# Side-chain swaps in a minibinder against NAD(P)H-dependent oxidoreductase subunit E

The binder covered a mostly helical surface of bacterial NAD(P)H-dependent oxidoreductase subunit E. This surface ran from a proline-containing loop, across a helix bearing aliphatic and basic side chains, to a stretch rich in aromatic residues. The binder was a helical miniprotein of 87 residues.

Target sequence: MPEEFTDKRKQAFEAEFKKMLRHYPNKQAAVLPSLRLFEKHFRYNDEDSCEYIAGLLGLSPAKIYGVLSFYTHYNSKHHGKYRIMVCMTLPCALMGAKSIVEYLKEKLEIDVGERTEDGKFSLEKVECLAACNKAPMMQINDHYYYHLTPEKIDQILEKLE

Starting binder sequence: GAEEVERRAERLIEEISRELARPVSPRERHQLEYLREQARELLERLRELMRNGGSPEEIRHIRERLVAAEVDLENGWYIAAIWNINN

Predicted structure:
Amino acid sequence: MPEEFTDKRKQAFEAEFKKMLRHYPNKQAAVLPSLRLFEKHFRYNDEDSCEYIAGLLGLSPAKIYGVLSFYTHYNSKHHGKYRIMVCMTLPCALMGAKSIVEYLKEKLEIDVGERTEDGKFSLEKVECLAACNKAPMMQINDHYYYHLTPEKIDQILEKLE
Amino acid sequence: GAEEVERRAERLIEEISRELARPVSPRERHQLEYLREQARELLERLRELMRNGGSPEEIRHIRERLVAAEVDLENGWYIAAIWNINN
């Protein structure tokens, strides 16, 4: 249970929760909205918050866990462990970002928007307005890589394995 | 009635298509495209029930799934909408 879950803030959450719940045709339909609302108020969900929300909805905790498992699995299905984002903003494209994307497609054996079979990498094109004078560039999770060449890409990916 | 539920499904598909016409991220585009495909499948299931005399309870369940997905879509909660359209 998040530290911010105090009696006063609990009351504020439950008021908004009751308003939200009136829009849904049944309690099961409100499970994901309830988890998102809790996260909005208290930053994250854990086992205790899921049980609390199950109590508010009159549902079993197993139902909450099943829906949360779907949500987690769905997100991981679309992104790899290492999310590779190649900048395709016009300045980056002029500096050769297109060739970097094609190299990554061949090296990883996937198309843009896909994930490798082992789930390790995913490849996306993104628009980035920062630091395009350092193109070609990409972001992998929270890290930025500049002045890319095929050799640099190989060195970077080798370290992530 | 079933015809009202059919119109609701058609409006949901139109709303998803309008969201897709806006600038959206690649992740949002994938989610909305998948949601639209699931909504189209649900509409086809409803039309089969209308042709074959499906139970009022099945039609009511479809209506509830559509209403929940509409609320989720209005809030930009696409994964929740996907869950509710399929359950």
């Amino acid at each position: 249970m998040p530290e911010e879950f105090t009696d006063k803030r609990k009351q504020a959450f439950e008021a908004e929760f009751k308003k939200m719940l009136r829009h849904y045709p049944n309690k099961q339909a409100a499970v994901l909205p309830s988890l998102r609302l809790f996260e909005k108020h208290f930053r994250y969900n854990d086992e205790d918050s899921c049980e609390y929300i199950a109590g508010l909805l009159g549902l079993s905790p197993a139902k909450i866990y099943g829906v949360l498992s779907f949500y987690t699995h769905y997100n991981s299905k679309h992104h790899g462990k290492y999310r590779i984002m190649v900048c395709m903003t016009l300045p980056c494209a002029l500096m050769g970002a297109k060739s970097i994307v094609e190299y990554l497609k061949e090296k990883l054996e996937i198309d843009v928007g896909e994930r490798t079979e082992d789930g390790k990498f995913s490849l996306e094109k993104v628009e980035c307005l920062a630091a395009c004078n350092k193109a070609p560039m990409m972001q992998i999770n929270d890290h930025y890589y500049y002045h890319l060449t095929p050799e640099k890409i190989d060195q970077i990916l080798e370290k992530l394995e | 009635g079933a015809e009202e539920v059919e119109r609701r499904a058609e409006r949901l598909i139109e709303e998803i298509s309008r969201e897709l016409a806006r600038p959206v991220s690649p992740r949002e585009r994938h989610q909305l495209e998948y949601l639209r495909e699931q909504a189209r499948e649900l509409l086809e299931r409803l039309r089969e029930l209308m042709r074959n005399g499906g139970s009022p309870e099945e039609i009511r369940h479809i209506r509830e799934r559509l209403v929940a997905a509409e609320v989720d879509l209005e809030n930009g909660w696409y994964i929740a909408a996907i869950w509710n359209i399929n359950n």

Every structure and every effect on binding described here came from computation, and none was measured. Each candidate was made from, and compared with, the best design up to that point, called the reference. All swaps were in the binder.

## The aromatic stretch and its surroundings

The first candidate combined R27F, A68L and I82M, and was predicted to bind far worse than the starting design. Originally, binder R27 in helix 2 had hydrogen-bonded to target N75 and rested against target H79. Binder A68 in helix 3 had touched target P25, and binder I82 in helix 4 had met target Y74. The candidate could not be placed reliably on the target, so the loss could not be traced to one swap.

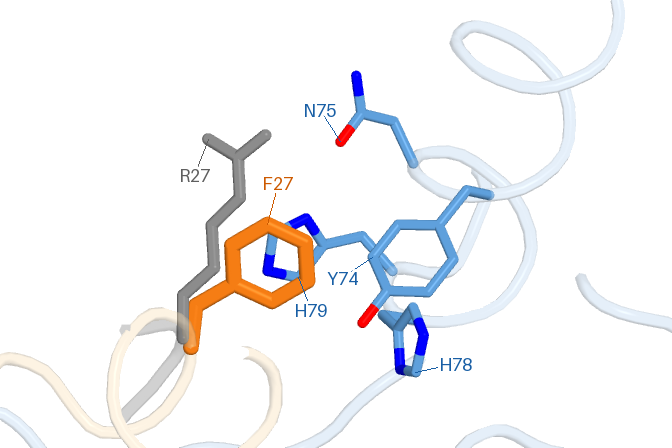
R27F laid onto the starting pose near target Y74, N75, H78 and H79, with the old side chain gray, the new one orange and target residues blue. These views use one predicted model apiece and draw its polar contacts as dashes; the discussion ignores those that don't recur across predictions.

R27W alone was predicted to boost binding, and this candidate became the reference. The tryptophan gave up the arginine's contacts with target N75 and H79 and lay against target Y74 and H78 instead. Its broad indole ring probably suited these aromatic neighbors well enough to outweigh the lost hydrogen bond. Elsewhere, binder W83 lost contact with target L32.

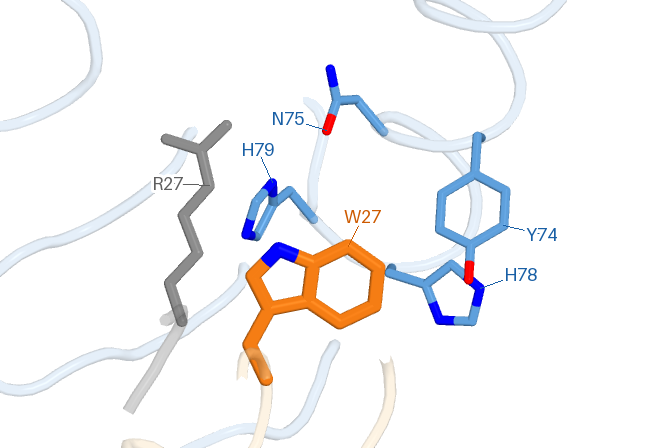
R27W beside target Y74, N75, H78 and H79.

Together, W27R, V71A and W77Y were computed to be highly unfavorable. In the reference, binder V71 sat against target H23 and Y24, and the binder's loop residue W77 covered target P33 and R36. No dependable pose emerged for the candidate. Because W27R merely restored the starting residue, the smaller side chains at binder positions 71 and 77 probably contributed, singly or jointly.

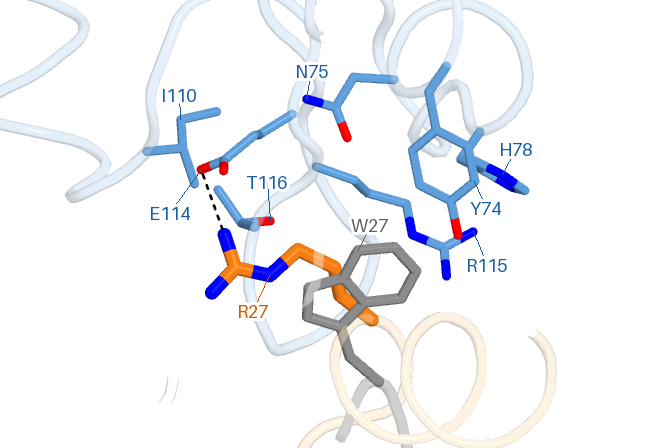
W27R with target residues including Y74, N75, H78 and R115.

A candidate carrying Q31L, A68V and I79K underperformed by a wide margin in silico. Binder Q31 had only grazed target Y74 and binder A68 had met target P25, while binder I79 had nestled among target F70, Y71 and Y74. Placing a charged lysine among those rings could be costly, but the binding mode was uncertain and the swaps were not separated.

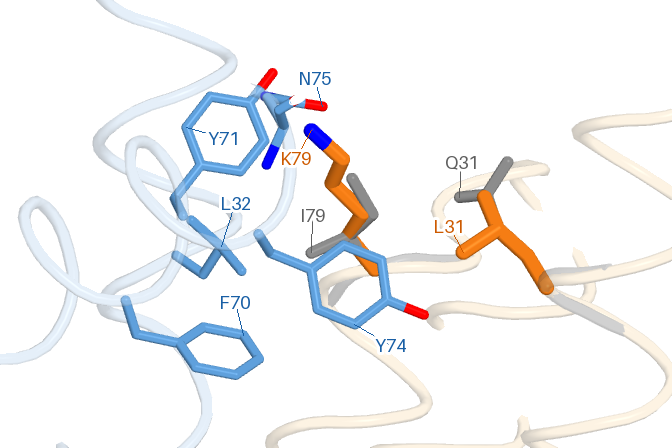
I79K and Q31L laid onto the reference pose, with target L32, F70, Y71, Y74 and N75.

## The central helix and the proline loop

A80D was predicted to stabilize the complex. The alanine, in binder helix 4, had touched target L32 and P33. The aspartate kept the L32 contact, left P33 and formed a salt bridge with target R36. Pairing a carboxylate with this nearby positive charge was the likely source of the gain, and the reference now carried both R27W and A80D.

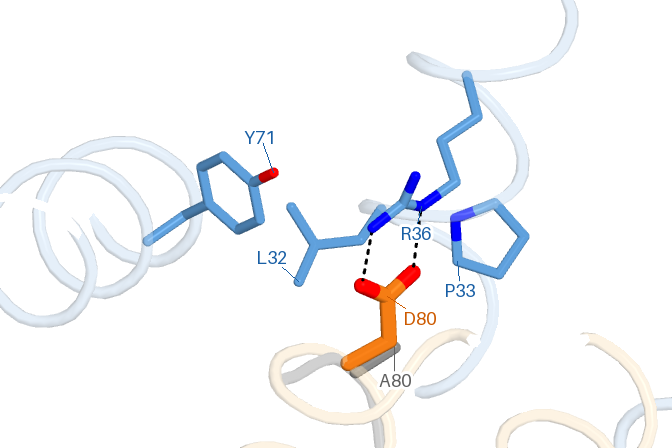
A80D with target L32, P33, R36 and Y71.

The next candidate introduced the aromatic swaps Q31F, A68Y and N84W, which were predicted to diminish binding sharply. Binder N84 had rested on target A29 and hydrogen-bonded to its backbone, binder A68 had adjoined target P25, and binder Q31 had brushed target Y74. Large rings may have crowded places that held smaller residues, although there was no trustworthy pose in which to check this.

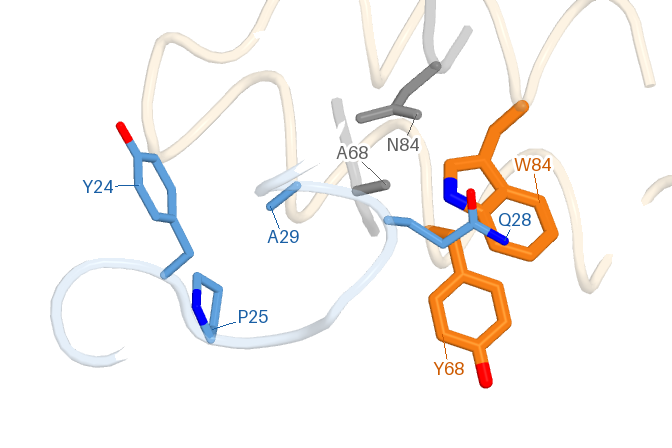
N84W and A68Y near target Y24, P25, Q28 and A29.

E64D left predicted binding essentially unchanged and was not kept. The glutamate in binder helix 3 had touched target P25 and hydrogen-bonded to target N26, whereas the shorter aspartate retained only the P25 contact. That hydrogen bond therefore seemed to contribute little, as is common where water can take a partner's place.

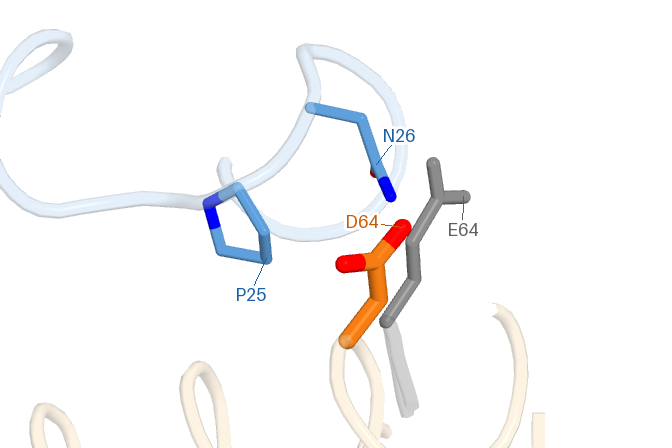
E64D next to target P25 and N26.

With W27T, I79V and N84V, the design was predicted to bind much worse. The pose shifted, and binder T27 found no stable partner where the tryptophan had met target Y74 and H78. Binder V79 reached only target Y71, whereas the isoleucine had also reached F70, Y74 and N75. Binder V84 still touched target A29, but its side chain could not hydrogen-bond to the backbone. Any of these losses could have mattered.

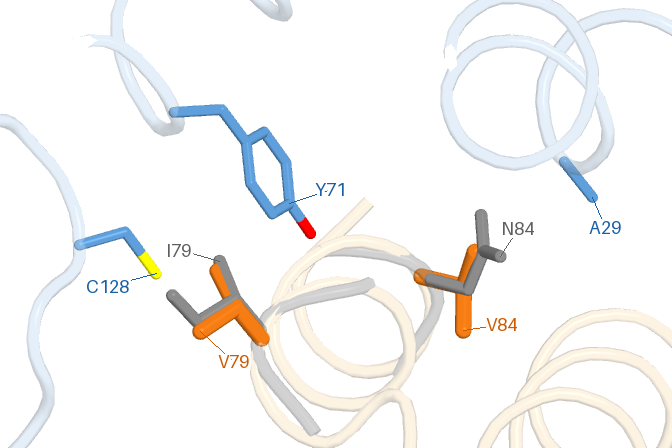
I79V and N84V with target A29, Y71 and C128, the reference binder laid onto the candidate's pose.

## The binder's loop and the helices around it

W77T was computed to be about neutral, so the reference was retained. Threonine in the binder's loop kept the contact with target R36 but not with target P33, and binder W83 regained its contact with target L32. Either the large ring added little at this position, or the recovered packing made up for its removal.

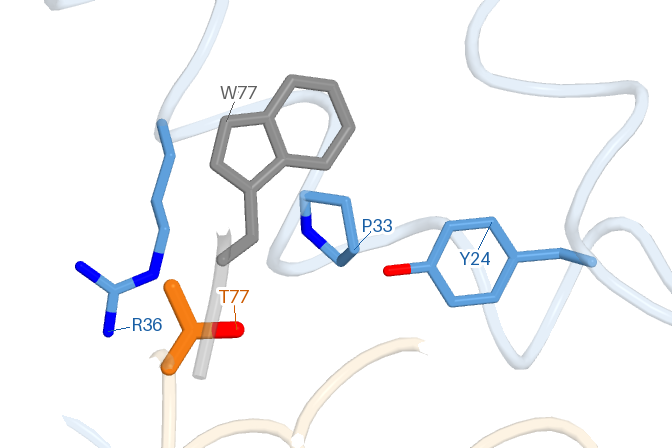
W77T with target Y24, P33 and R36.

The combination of V67F, I79P and D80H was predicted to destabilize the complex severely. Binder V67 had leaned on target P25, binder I79 had occupied the target's aromatic cluster, and binder D80 had paired with target R36. No reliable arrangement was found after the swaps. Proline may have distorted binder helix 4, and histidine lacks the negative charge needed for the salt bridge, but neither effect was isolated.

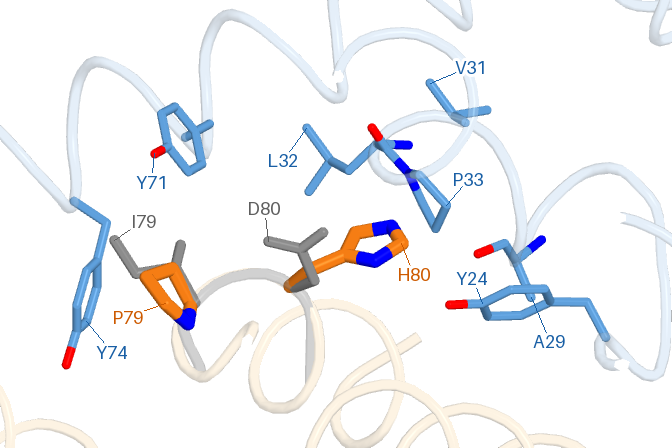
D80H and I79P laid onto the reference pose, with target residues including L32, P33, Y71 and Y74.

Y34R, V67I and I82V together greatly underperformed the reference in silico. Binder Y34 and I82 had both pressed against target Y74; afterward the arginine only skimmed that ring, and the valine had no consistent target contact. Binder I67 stayed on target P25. Elsewhere, binder I79 lost target Y71 while binder W83 gained target L32. Thinner packing around target Y74 was a plausible cause of the decline.

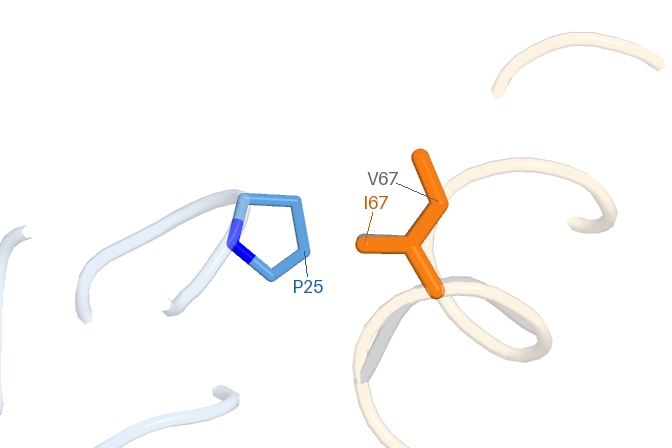
V67I beside target P25, with the reference binder laid onto the candidate's pose.

On its own, V67I made no appreciable difference to predicted binding and was not adopted. Valine and isoleucine both contacted target P25, and the extra carbon found no new partner. This suggested that the preceding candidate's decline came mainly from Y34R, I82V or both.

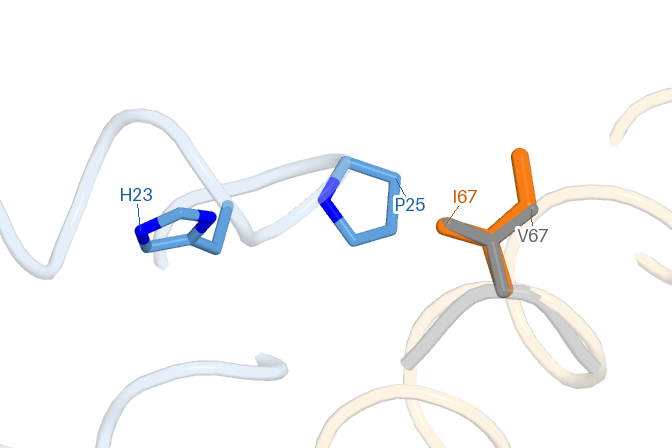
V67I with target H23 and P25.

V71Y was computed to be unfavorable. The binder's new tyrosine met target H23 and Y24, just as the valine had, and contacts appeared between binder A68 and target Y24 and between binder W83 and target L32. The contacts thus did not explain the result, though a compact side chain may simply have fitted this spot more easily.

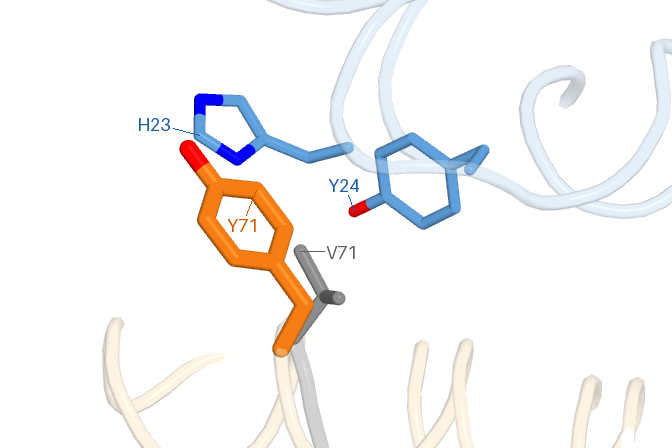
Binder V71Y beside target H23 and Y24.

For N84D, the prediction was a steep fall in binding. The asparagine had hydrogen-bonded to the backbone of target A29, and the aspartate variant had no well-defined position on the target. The two residues are nearly the same size, but aspartate replaces a hydrogen-bond donor with a negatively charged group. A neutral amide able to donate to the backbone therefore appeared important, consistent with the losses in the candidates containing N84W and N84V.

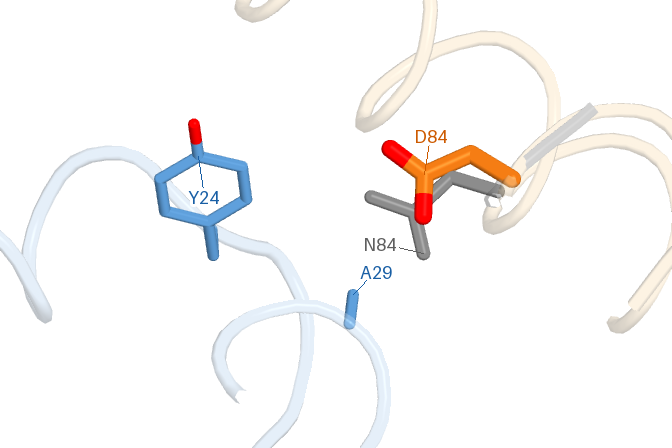
N84D near target Y24 and A29.

## Helices 2 and 4 against the aromatic cluster

A candidate with P26E, Q31N and W77T outperformed the reference in silico and replaced it. Binder P26 had grazed target V112, and the glutamate made similarly faint contact with target R115. Binder N31 lay against target Y74 and hydrogen-bonded to it, where the longer glutamine had hardly made contact. Binder T77 again kept target R36 and left target P33. Since W77T alone had been neutral, the new bond to Y74 was an attractive explanation, but Q31N was never tested separately and the gain belonged to the set.

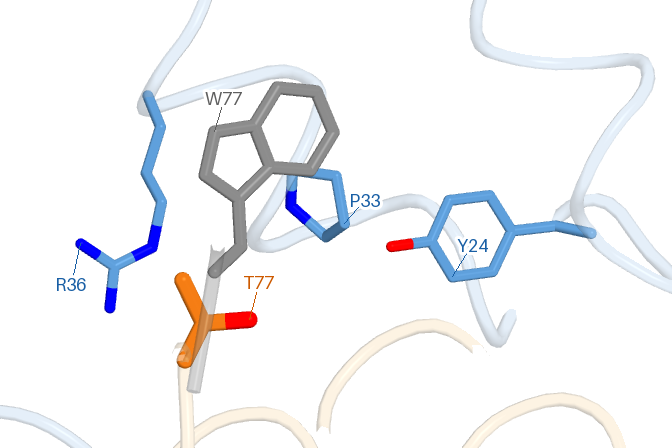
W77T in the combined candidate, with target Y24, P33 and R36.

W83R was predicted to destabilize the complex strongly. In the reference, this tryptophan in binder helix 4 lay against target L32, V67 and F70, a hydrophobic patch joining the central helix to the aromatic stretch. The arginine variant could not be positioned with any certainty. A flexible, charged side chain was presumably a poor substitute for the indole on so nonpolar a surface.

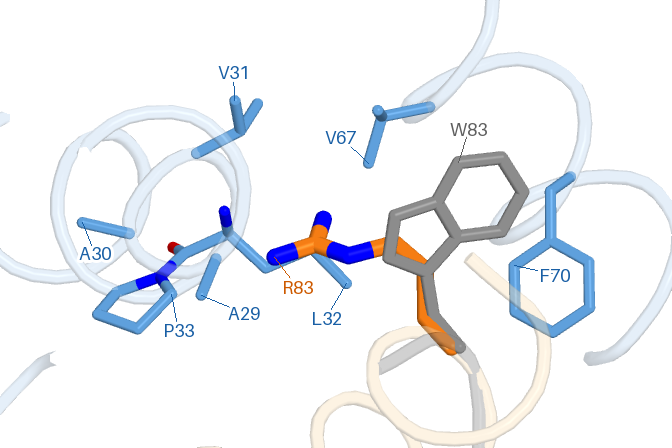
W83R laid onto the reference pose, with target residues including L32, P33, V67 and F70.

I79V performed on a par with the reference in silico, and isoleucine was retained. The valine lost contact with target F70 but stayed against target Y71 and Y74, so a slightly smaller aliphatic residue appeared sufficient. Although the background differed, this pointed toward W27T or N84V as the likelier cause of the earlier loss in which I79V took part.

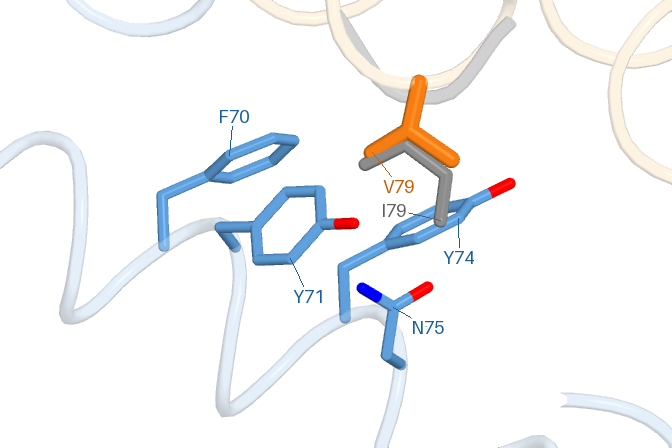
I79V with target F70, Y71, Y74 and N75.

## The interface as a whole

The best design carried P26E, R27W, Q31N, W77T and A80D. It was predicted to bind far better than the starting design, and its interface was modelled with confidence.

Final binder sequence: GAEEVERRAERLIEEISRELARPVSEWERHNLEYLREQARELLERLRELMRNGGSPEEIRHIRERLVAAEVDLENGTYIDAIWNINN

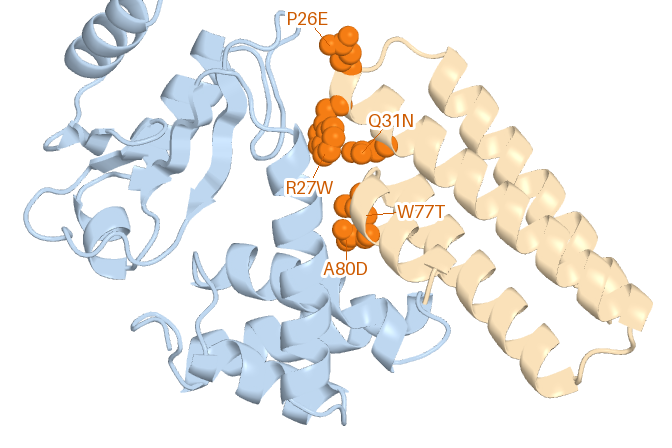
The whole final complex, with the target pale blue, the binder pale orange and the side chains that differ from the start shown as orange spheres.

The predictions favored a binder that surrounded target Y74, using tryptophan at binder position 27, tyrosine at 34, isoleucine at 82 and isoleucine or valine at 79. A hydrogen-bonding asparagine at 31 completed this group, although its benefit was seen only alongside other swaps. Along the target's central helix, they favored an aspartate at binder position 80 facing target R36, a tryptophan at 83 on the hydrophobic patch, and an asparagine at 84 for the backbone of target A29.

Near the target's proline loop, the favored design kept compact residues at binder positions 67, 68 and 71, together with a hydrogen bond from binder D72 to target Y24 that no swap examined. There was some latitude: glutamate or aspartate served at binder position 64, valine or isoleucine at 67, and tryptophan or threonine at 77.

The clearest choices to avoid, according to the predictions, were arginine at binder position 83, aspartate at 84 and tyrosine at 71. Combined swaps argued less directly against lysine or proline at 79, larger residues at 68, and any thinning of the packing around target Y74.